The target is a ferric uptake regulator of the Fur family, from Bacillota.

Target sequence: MEYRCTKQYQAIYDFVTKNRCHPTAEEVYSEIVKEIPNISLKTVYRNLYKLVDEGKIARISLANQKDRFDGDTTNHYHLCCSKCHQFMDFDLPYQNQLNEMASQKSNYQIMAHTIIFKGICPQCLKKIK

Starting minibinder sequence: QSQEEKDVAFMNRLIDQLRNGEATSEQALEQLRNYAIGRADEELFKALEVLEIFVKEAPEEESEEEREANAQFFRVFLRHHGFRFRQ

Structure prediction before any mutation:
């Protein structure tokens, strides 16, 4: 049990952090089962949330969609395709001035913000005629 | 008693029942589903979906070790979905 959990934990962590594909728990399962055939989706959920609780990966909450997991825990932005739901990092420098503006207008001490840009990816644009 | 205090009490009781074997995963799912009636809470609906997986994958009998693992998971999981627990 303890030995198996350590291997499963490490495999899940490595997949989420190395591939930058922002997987759902089911997507993690689909890849890990190739390496660890007896793993269950329950076990994947347990390890993902252990990693989230330890601060090693982040949970991305999405309205009306399954949560995704992110190996990059720094402040950064994402793109989401409204047609195919592809989800990826967006290479825009984190805009600290938005936090400063929000502080000035709210009397809050603003600690962070998140942005997910919703649009139509290049592949889906090719299909629109 | 505030709704937040009621939520904390419900969630602590649910976790204790799972840990102590007083509720199966299926019984816990039913309690959470009933608790969700009339609440427009997307995080609660996400919790129900995950608990359904645990019910679907539940063995015929759960060991004490499995009960503890499940209880630990749900405590962490529900906390990250906006629910609070006492220390």
């Amino acid at each position: 049990m303890e030995y198996r959990c350590t291997k499963q934990y490490q495999a899940i962590y490595d997949f989420v952090t190395k591939n930058r594909c922002h997987p759902t728990a089911e997507e993690v399962y689909s890849e890990i089962v190739k390496e660890i055939p007896n793993i269950s989706l329950k076990t994947v959920y347990r390890n993902l949330y252990k990693l989230v609780d330890e601060g090693k990966i982040a949970r991305i909450s999405l309205a009306n969609q399954k949560d995704r997991f992110d190996g990059d825990t720094t402040n950064h932005y994402h793109l989401c395709c409204s047609k195919c739901h592809q989800f990826m990092d967006f290479d825009l420098p984190y805009q600290n001035q938005l936090n400063e503006m929000a502080s000035q207008k709210s009397n809050y001490q603003i600690m962070a913000h998140t942005i997910i840009f919703k649009g139509i990816c290049p592949q889906c644009l090719k299909k629109i005629k | 008693q505030s709704q937040e205090e009621k939520d904390v009490a419900f969630m602590n009781r649910l976790i204790d029942q799972l840990r102590n074997g007083e509720a199966t995963s299926e019984q816990a799912l039913e309690q959470l589903r009933n608790y969700a009636i009339g609440r427009a809470d997307e995080e609660l609906f996400k919790a129900l979906e995950v608990l359904e997986i645990f019910v679907k994958e539940a063995p015929e009998e759960e060991s004490e070790e499995e009960r503890e693992a499940n209880a630990q998971f749900f405590r962490v999981f529900l906390r990250h979905h906006g629910f609070r627990f006492r220390q």

The structures and binding effects described here are a model's predictions, presumably sensible estimates but not measurements.

Trial 1 makes N70D+V76L in the starting binder and is predicted to weaken binding. N70 donates or accepts a hydrogen bond at target R46, whereas the charged D70 forms salt bridges with target K42 and R46. Further along binder helix 4, V76 rests against target Y49 and D53, but L76 keeps only D53. The new charge pairs may not repay the loss of nonpolar contact, although the two effects cannot be separated. The starting design remains the template, the best design so far, on which each trial is built.

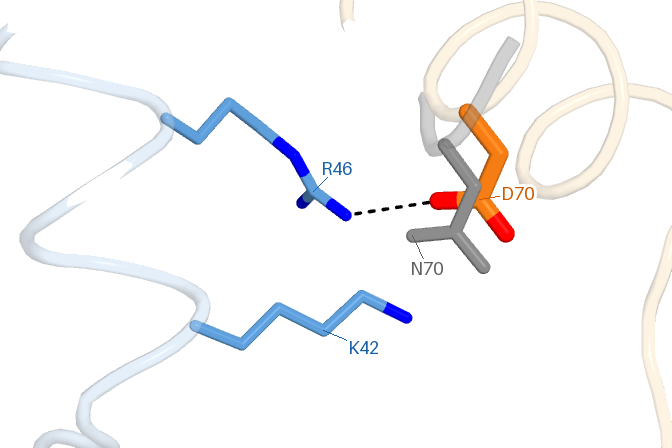
Binder substitution N70D, with the old side chain in gray, the new one in orange, and target K42 and R46 in blue. Throughout, dashed lines are the polar contacts of just the one model drawn; only those that persist from model to model count as bonds in the text.

Trial 2, V50L+E57D, comes out far behind in the prediction. In binder helix 3, V50 sits against target Y45, while the larger L50 only grazes target Y45, Y49 and D67. D57 preserves the contacts of E57 with target K42 and adds a hydrogen bond to target S40. Nearby, binder I53 and F54 both lose target Y45, and F54 also loses target R46, which suggests that the hydrophobic face of the helix no longer seats properly. The template stays.

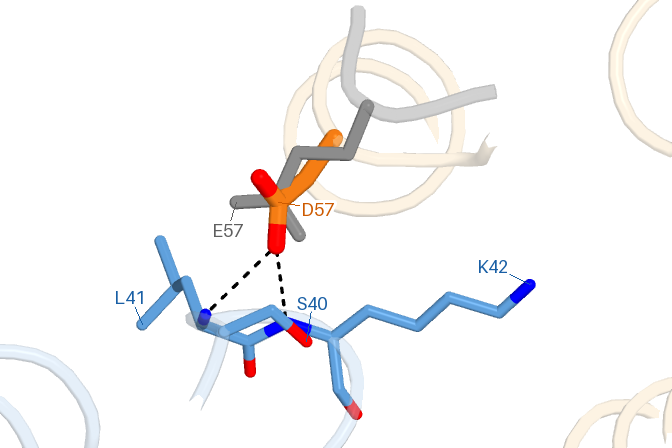
Binder E57D beside target S40, L41 and K42.

Trial 3 combines E57D+A69E, and predicted binding is about the same. Here the shorter D57 gives up target K42 and finds no lasting partner. A69, which only brushes target R46, becomes a glutamate that forms a salt bridge with it. However, binder E66 loses its own bridge to that arginine, and binder F54 loses target Y45 and R46, so gains and losses may cancel. That E57D is tolerated here casts some suspicion on V50L in trial 2. Neither substitution is kept.

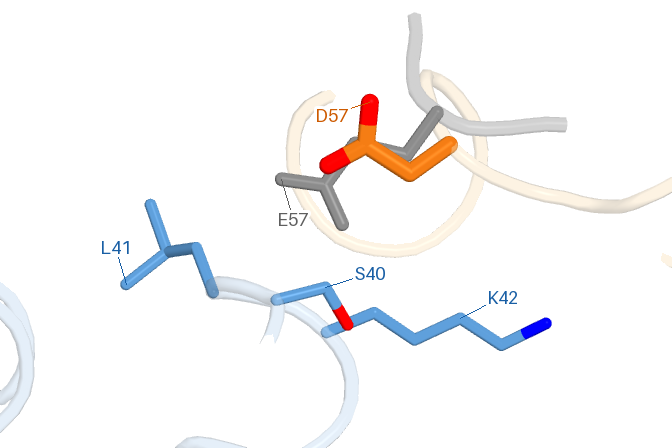
Binder E57D in trial 3, with target S40, L41 and K42.

In trial 4, F54D+F77Y is predicted to weaken binding greatly. Binder F54 lies across target K42, Y45 and R46, and binder F77 meets target Y49. The variant cannot be placed reliably on the target, so its contacts are unknown. Aspartate complements the nearby positive charges but cannot replace the broad surface of a ring, and the added hydroxyl at 77 may be awkward to bury. Both are discarded.

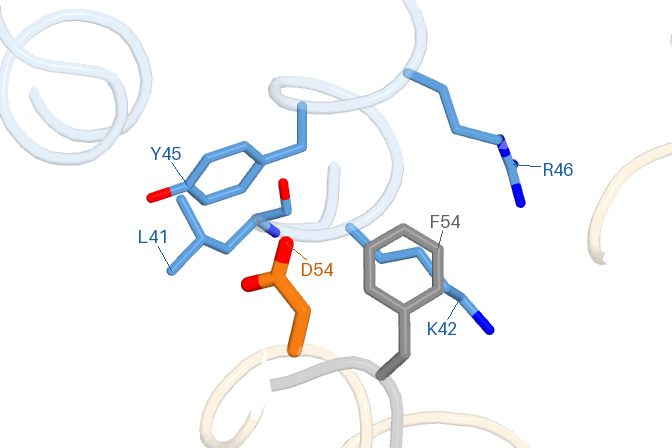
Binder F54D, with the variant laid onto the template's pose, near target L41, K42, Y45 and R46.

Trial 5, A40S+L78T, comes out ahead in the prediction. Binder position 40 lies in a loop and 78 in helix 4, and neither touches the target consistently before or after. Elsewhere, binder E49 gains a salt bridge to target K66, while binder E43 loses its bridge to target R59 and binder F54 loses target Y45. The more polar side chains may shift the helices, but the contacts do not explain the gain. This variant becomes the template.

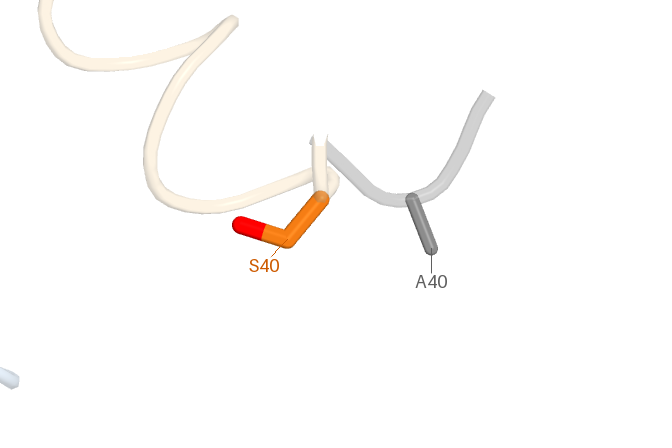
Binder A40S, with no target residue near enough to draw.

With E42K+E66Q, trial 6 falls far behind in the prediction. Binder E42 touches target A63 and hydrogen-bonds to the backbone of target N64, while binder E66 pairs with target K42 and R46. No dependable arrangement emerges for the variant. Both substitutions make the binder more positive, which probably suits this basic surface poorly, and glutamine cannot reproduce the salt bridges of E66. The template is unchanged.

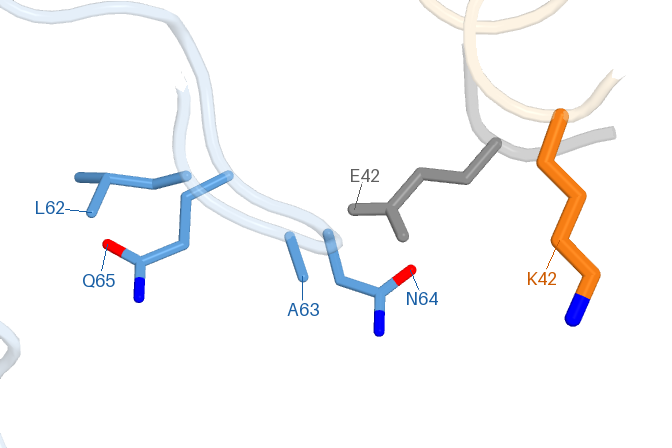
Binder E42K next to target L62, A63, N64 and Q65.

Trial 7 introduces E57V+E66D+A69R and is predicted to weaken binding sharply. In the template, E57 hydrogen-bonds to the backbone of target L41 and K42, E66 bridges target K42 and R46, and A69 now rests against target R46. The variant's placement is too uncertain to read. On chemical grounds, valine has no side-chain acceptor, aspartate has less reach, and arginine puts a positive charge beside target R46, so any of them could contribute. None is carried forward.

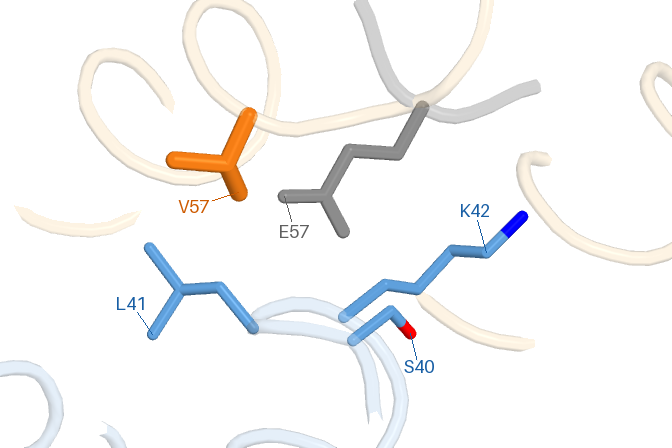
Binder E57V, with the variant superposed on the template's pose, beside target S40, L41 and K42.

Trial 8, N70E+H81A, ends far behind the template in the prediction. The hydrogen bond from binder N70 to target R46 gives way to a faint contact between E70 and target K42. Binder H81 hydrogen-bonds to target Y49 and fits against target Y49 and R59, whereas the small A81 scarcely reaches that arginine. Binder F54 and A69 also lose target R46, and binder E66 loses its bridge to target K42. Helix 4 appears to loosen at both ends, and the variant is dropped.

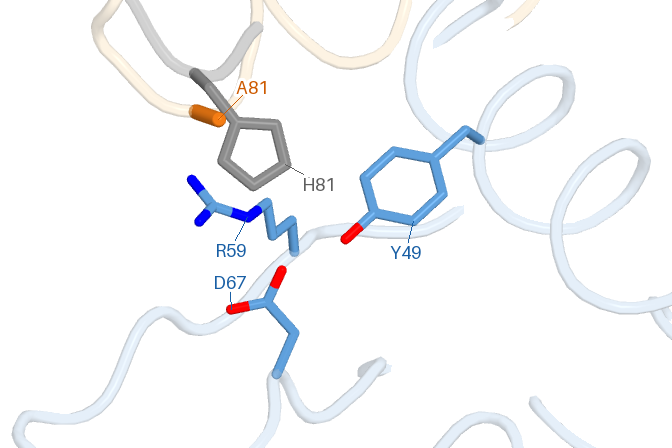
Binder H81A with target Y49, R59 and D67.

Trial 9 makes E42G+V76L, which is predicted to strengthen binding. Glycine gives up the contacts of binder E42 with target A63 and N64, so these appear dispensable. L76 lies against both target Y49 and D53, as V76 does, keeping the tyrosine contact it lacks in trial 1. Binder K46 gains close contact with target D67, and binder F54 loses target R46. Since V76L accompanies both a loss and a gain, its effect may depend on context, or the gain may come from E42G. Both enter the template.

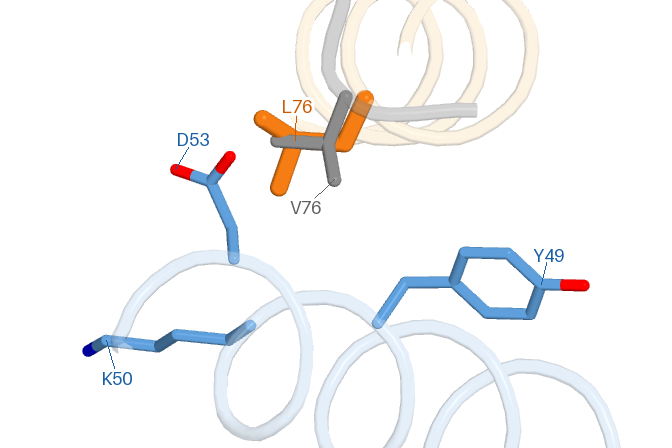
Binder V76L facing target Y49, K50 and D53.

For trial 10, K46R+F54Y+E57N, the prediction is much weaker binding. Binder K46, though close to the like charge of target R59, forms a salt bridge with target D67 and a hydrogen bond to the backbone of target L62. Its arginine replacement merely skims target N64 and Q65. Binder Y54 keeps target K42 and gains contact and a hydrogen bond with target R46, but N57 loses the hydrogen bonds of E57 to target S40, L41 and K42. Binder E49 also parts from target K66, and binder I53 from target Y45. These losses seem to outweigh what the tyrosine adds, and the template stands.

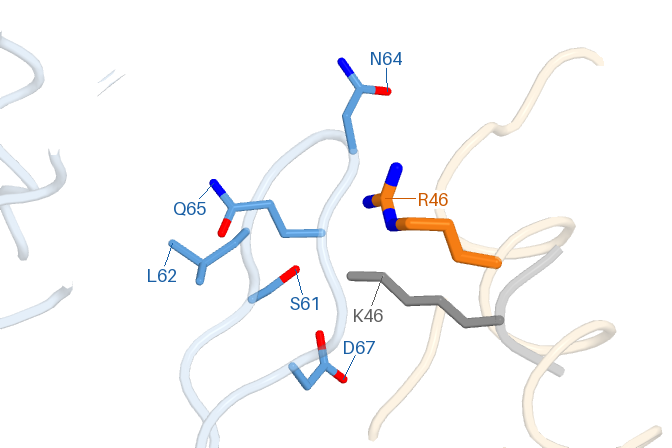
Binder K46R among target S61, L62, N64, Q65 and D67.

Trial 11, D16N+S40A+T78L, comes out far behind in the prediction. It reverses trial 5 and removes a charge from binder helix 1. None of these positions holds a stable target contact in either design. Binder F54 even gains contact with target R46, and binder H80 with target Y49, so the contacts leave the loss unexplained. The result fits an indirect benefit from S40 or T78, although D16N may also matter. The template keeps its residues.

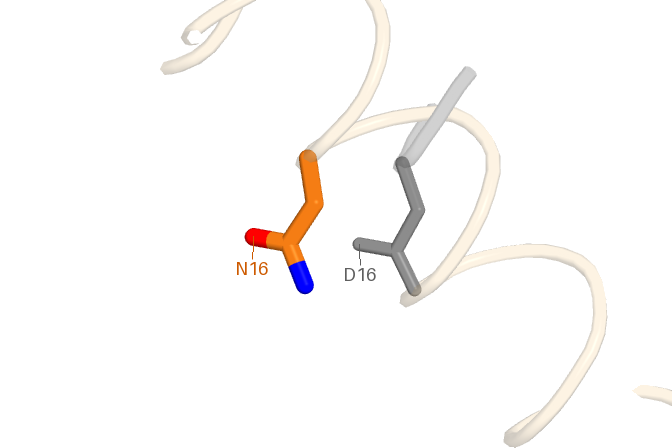
Binder D16N, with no target residue close enough to show.

In trial 12, N70D+L76N+H80R is predicted to weaken binding. The binder adopts a different pose. D70 again trades a hydrogen bond for salt bridges with target K42 and R46, while the polar N76 loses leucine's contacts with target Y49 and D53. Binder H80 sits against target V52 and D53, hydrogen-bonds to the latter and reaches target R59 through its own backbone. R80 instead pairs with target D53 and leans on target E54. Added salt bridges apparently do not compensate for the earlier fit, and the variant is set aside.

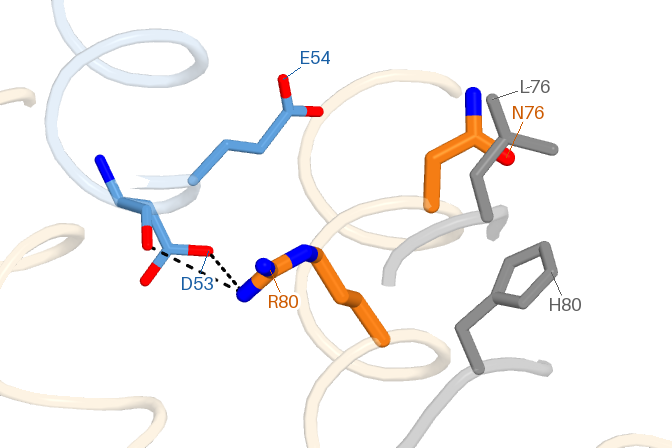
Binder H80R and L76N near target D53 and E54, with the old binder laid onto the new pose.

Trial 13 tests I53F+F77A, and predicted binding drops steeply. Binder I53 nestles against target L41 and Y45, and binder F77 against target Y49. The variant has no trustworthy pose to compare. A ring at 53 may crowd its site, while alanine at 77 probably leaves a gap beside target Y49, and either could disrupt the hydrophobic centre. The template is retained.

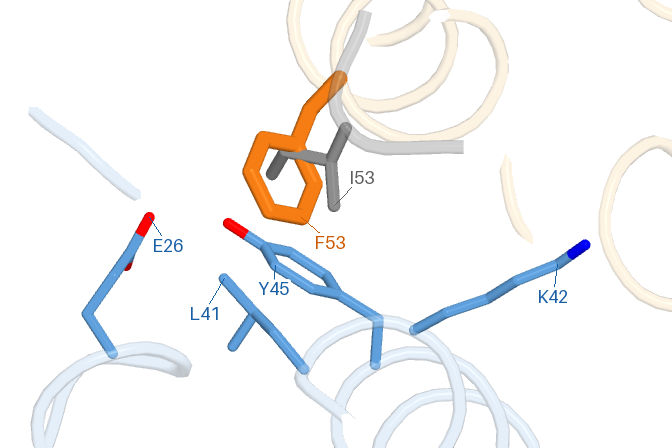
Binder I53F with target E26, L41, K42 and Y45.

Trial 14, A69G+L76Y, is predicted to weaken binding greatly. The methyl group of binder A69 touches target R46, and binder L76 covers target Y49 and D53. How the variant would sit is unresolved. Glycine removes that methyl and tends to destabilize helices, while tyrosine may be too bulky for a site that accepts valine or leucine. Neither is adopted.

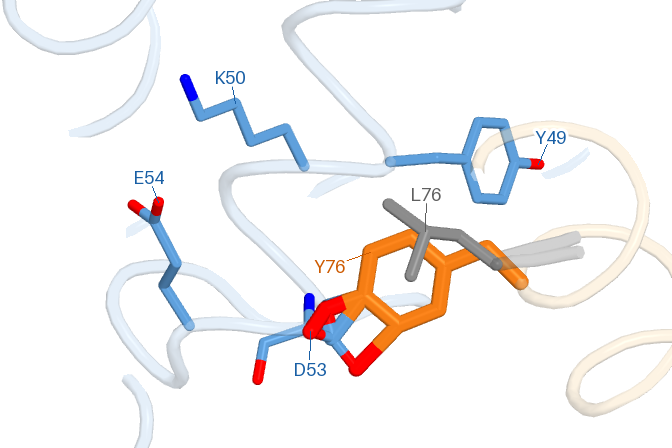
Binder L76Y beside target Y49, K50, D53 and E54.

With N70D+H81K, trial 15 lands far behind in the prediction. D70 once more replaces the hydrogen bond to target R46 with salt bridges to target K42 and R46. K81 still touches target R59 but brings a positive charge beside it, and loses histidine's hydrogen bond and ring contact with target Y49. Binder K46 also sits less snugly against target D67. Repulsion and the lost tyrosine contact are plausible causes, the latter shared with H81A. The template does not change.

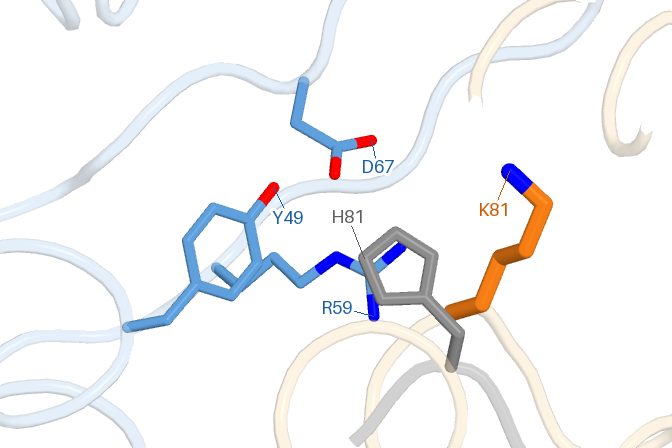
Binder H81K next to target Y49, R59 and D67.

Trial 16 makes R19K+Y35G+A71D and comes out ahead in the prediction. The positions lie in binder helices 1, 2 and 4, respectively, and none has a persistent target contact before or after. At the interface, binder F54 regains target R46. That contact also returns in trial 11, so it is not a sufficient explanation, and an indirect effect on the binder's fold or charge is possible. All three substitutions are kept.

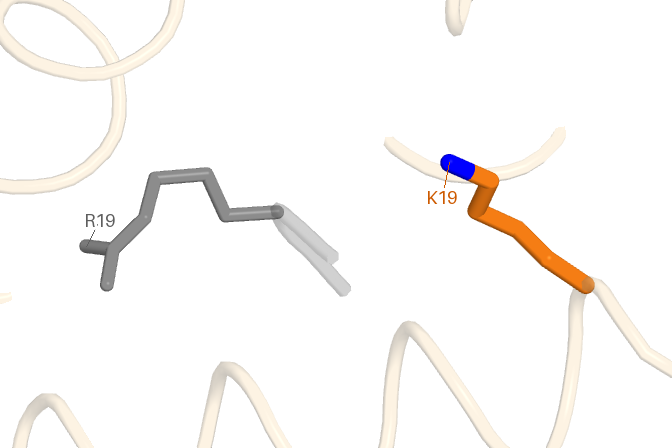
Binder R19K, with the old binder laid onto the new pose and no target residue near enough to draw.

The trial 16 design is the best overall, far ahead of the start in the prediction and with a confidently modelled interface. It carries R19K+Y35G+A40S+E42G+A71D+V76L+L78T.

Final sequence: QSQEEKDVAFMNRLIDQLKNGEATSEQALEQLRNGAIGRSDGELFKALEVLEIFVKEAPEEESEEEREANDQFFRLFTRHHGFRFRQ

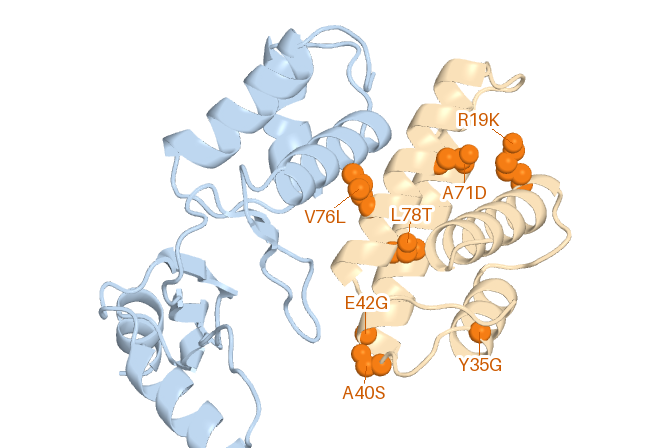
The whole final complex, with the target in pale blue, the binder in pale orange and the side chains that differ from the start as orange spheres.

Against this target, the predictions favor a hydrophobic centre on binder helices 3 and 4. Binder V50 and I53 supply compact, branched side chains for target Y45. Binder F54, F73 and F77 lay aromatic rings over the patch formed by target K42, Y45, R46 and Y49, flanked by the small A69 and the aliphatic L76 of the binder.

Around that centre, they favor polar groups matched in both charge and reach. Binder E57 accepts hydrogen bonds near target S40 and K42, though aspartate is tolerated there alongside A69E. The binder's acidic E66 pairs with target K42 and R46, and its neutral N70 hydrogen-bonds to that arginine. Binder K46, E49 and R79 pair with target D67, K66 and D53, respectively. The binder's histidines at 80 and 81 combine close fit with hydrogen bonding around target Y49, D53 and R59.

The predictions disfavor variants that remove the interface rings, enlarge binder positions 50 or 53, or add positive charge near target R46 or R59. Extra salt bridges are no guarantee either, as every variant with an acid at binder position 70 falls behind. No substitution is tested alone, so these preferences are inferences from combinations. The predicted gains come from preserving the central contacts while changing mostly residues at the edge of the interface or away from it.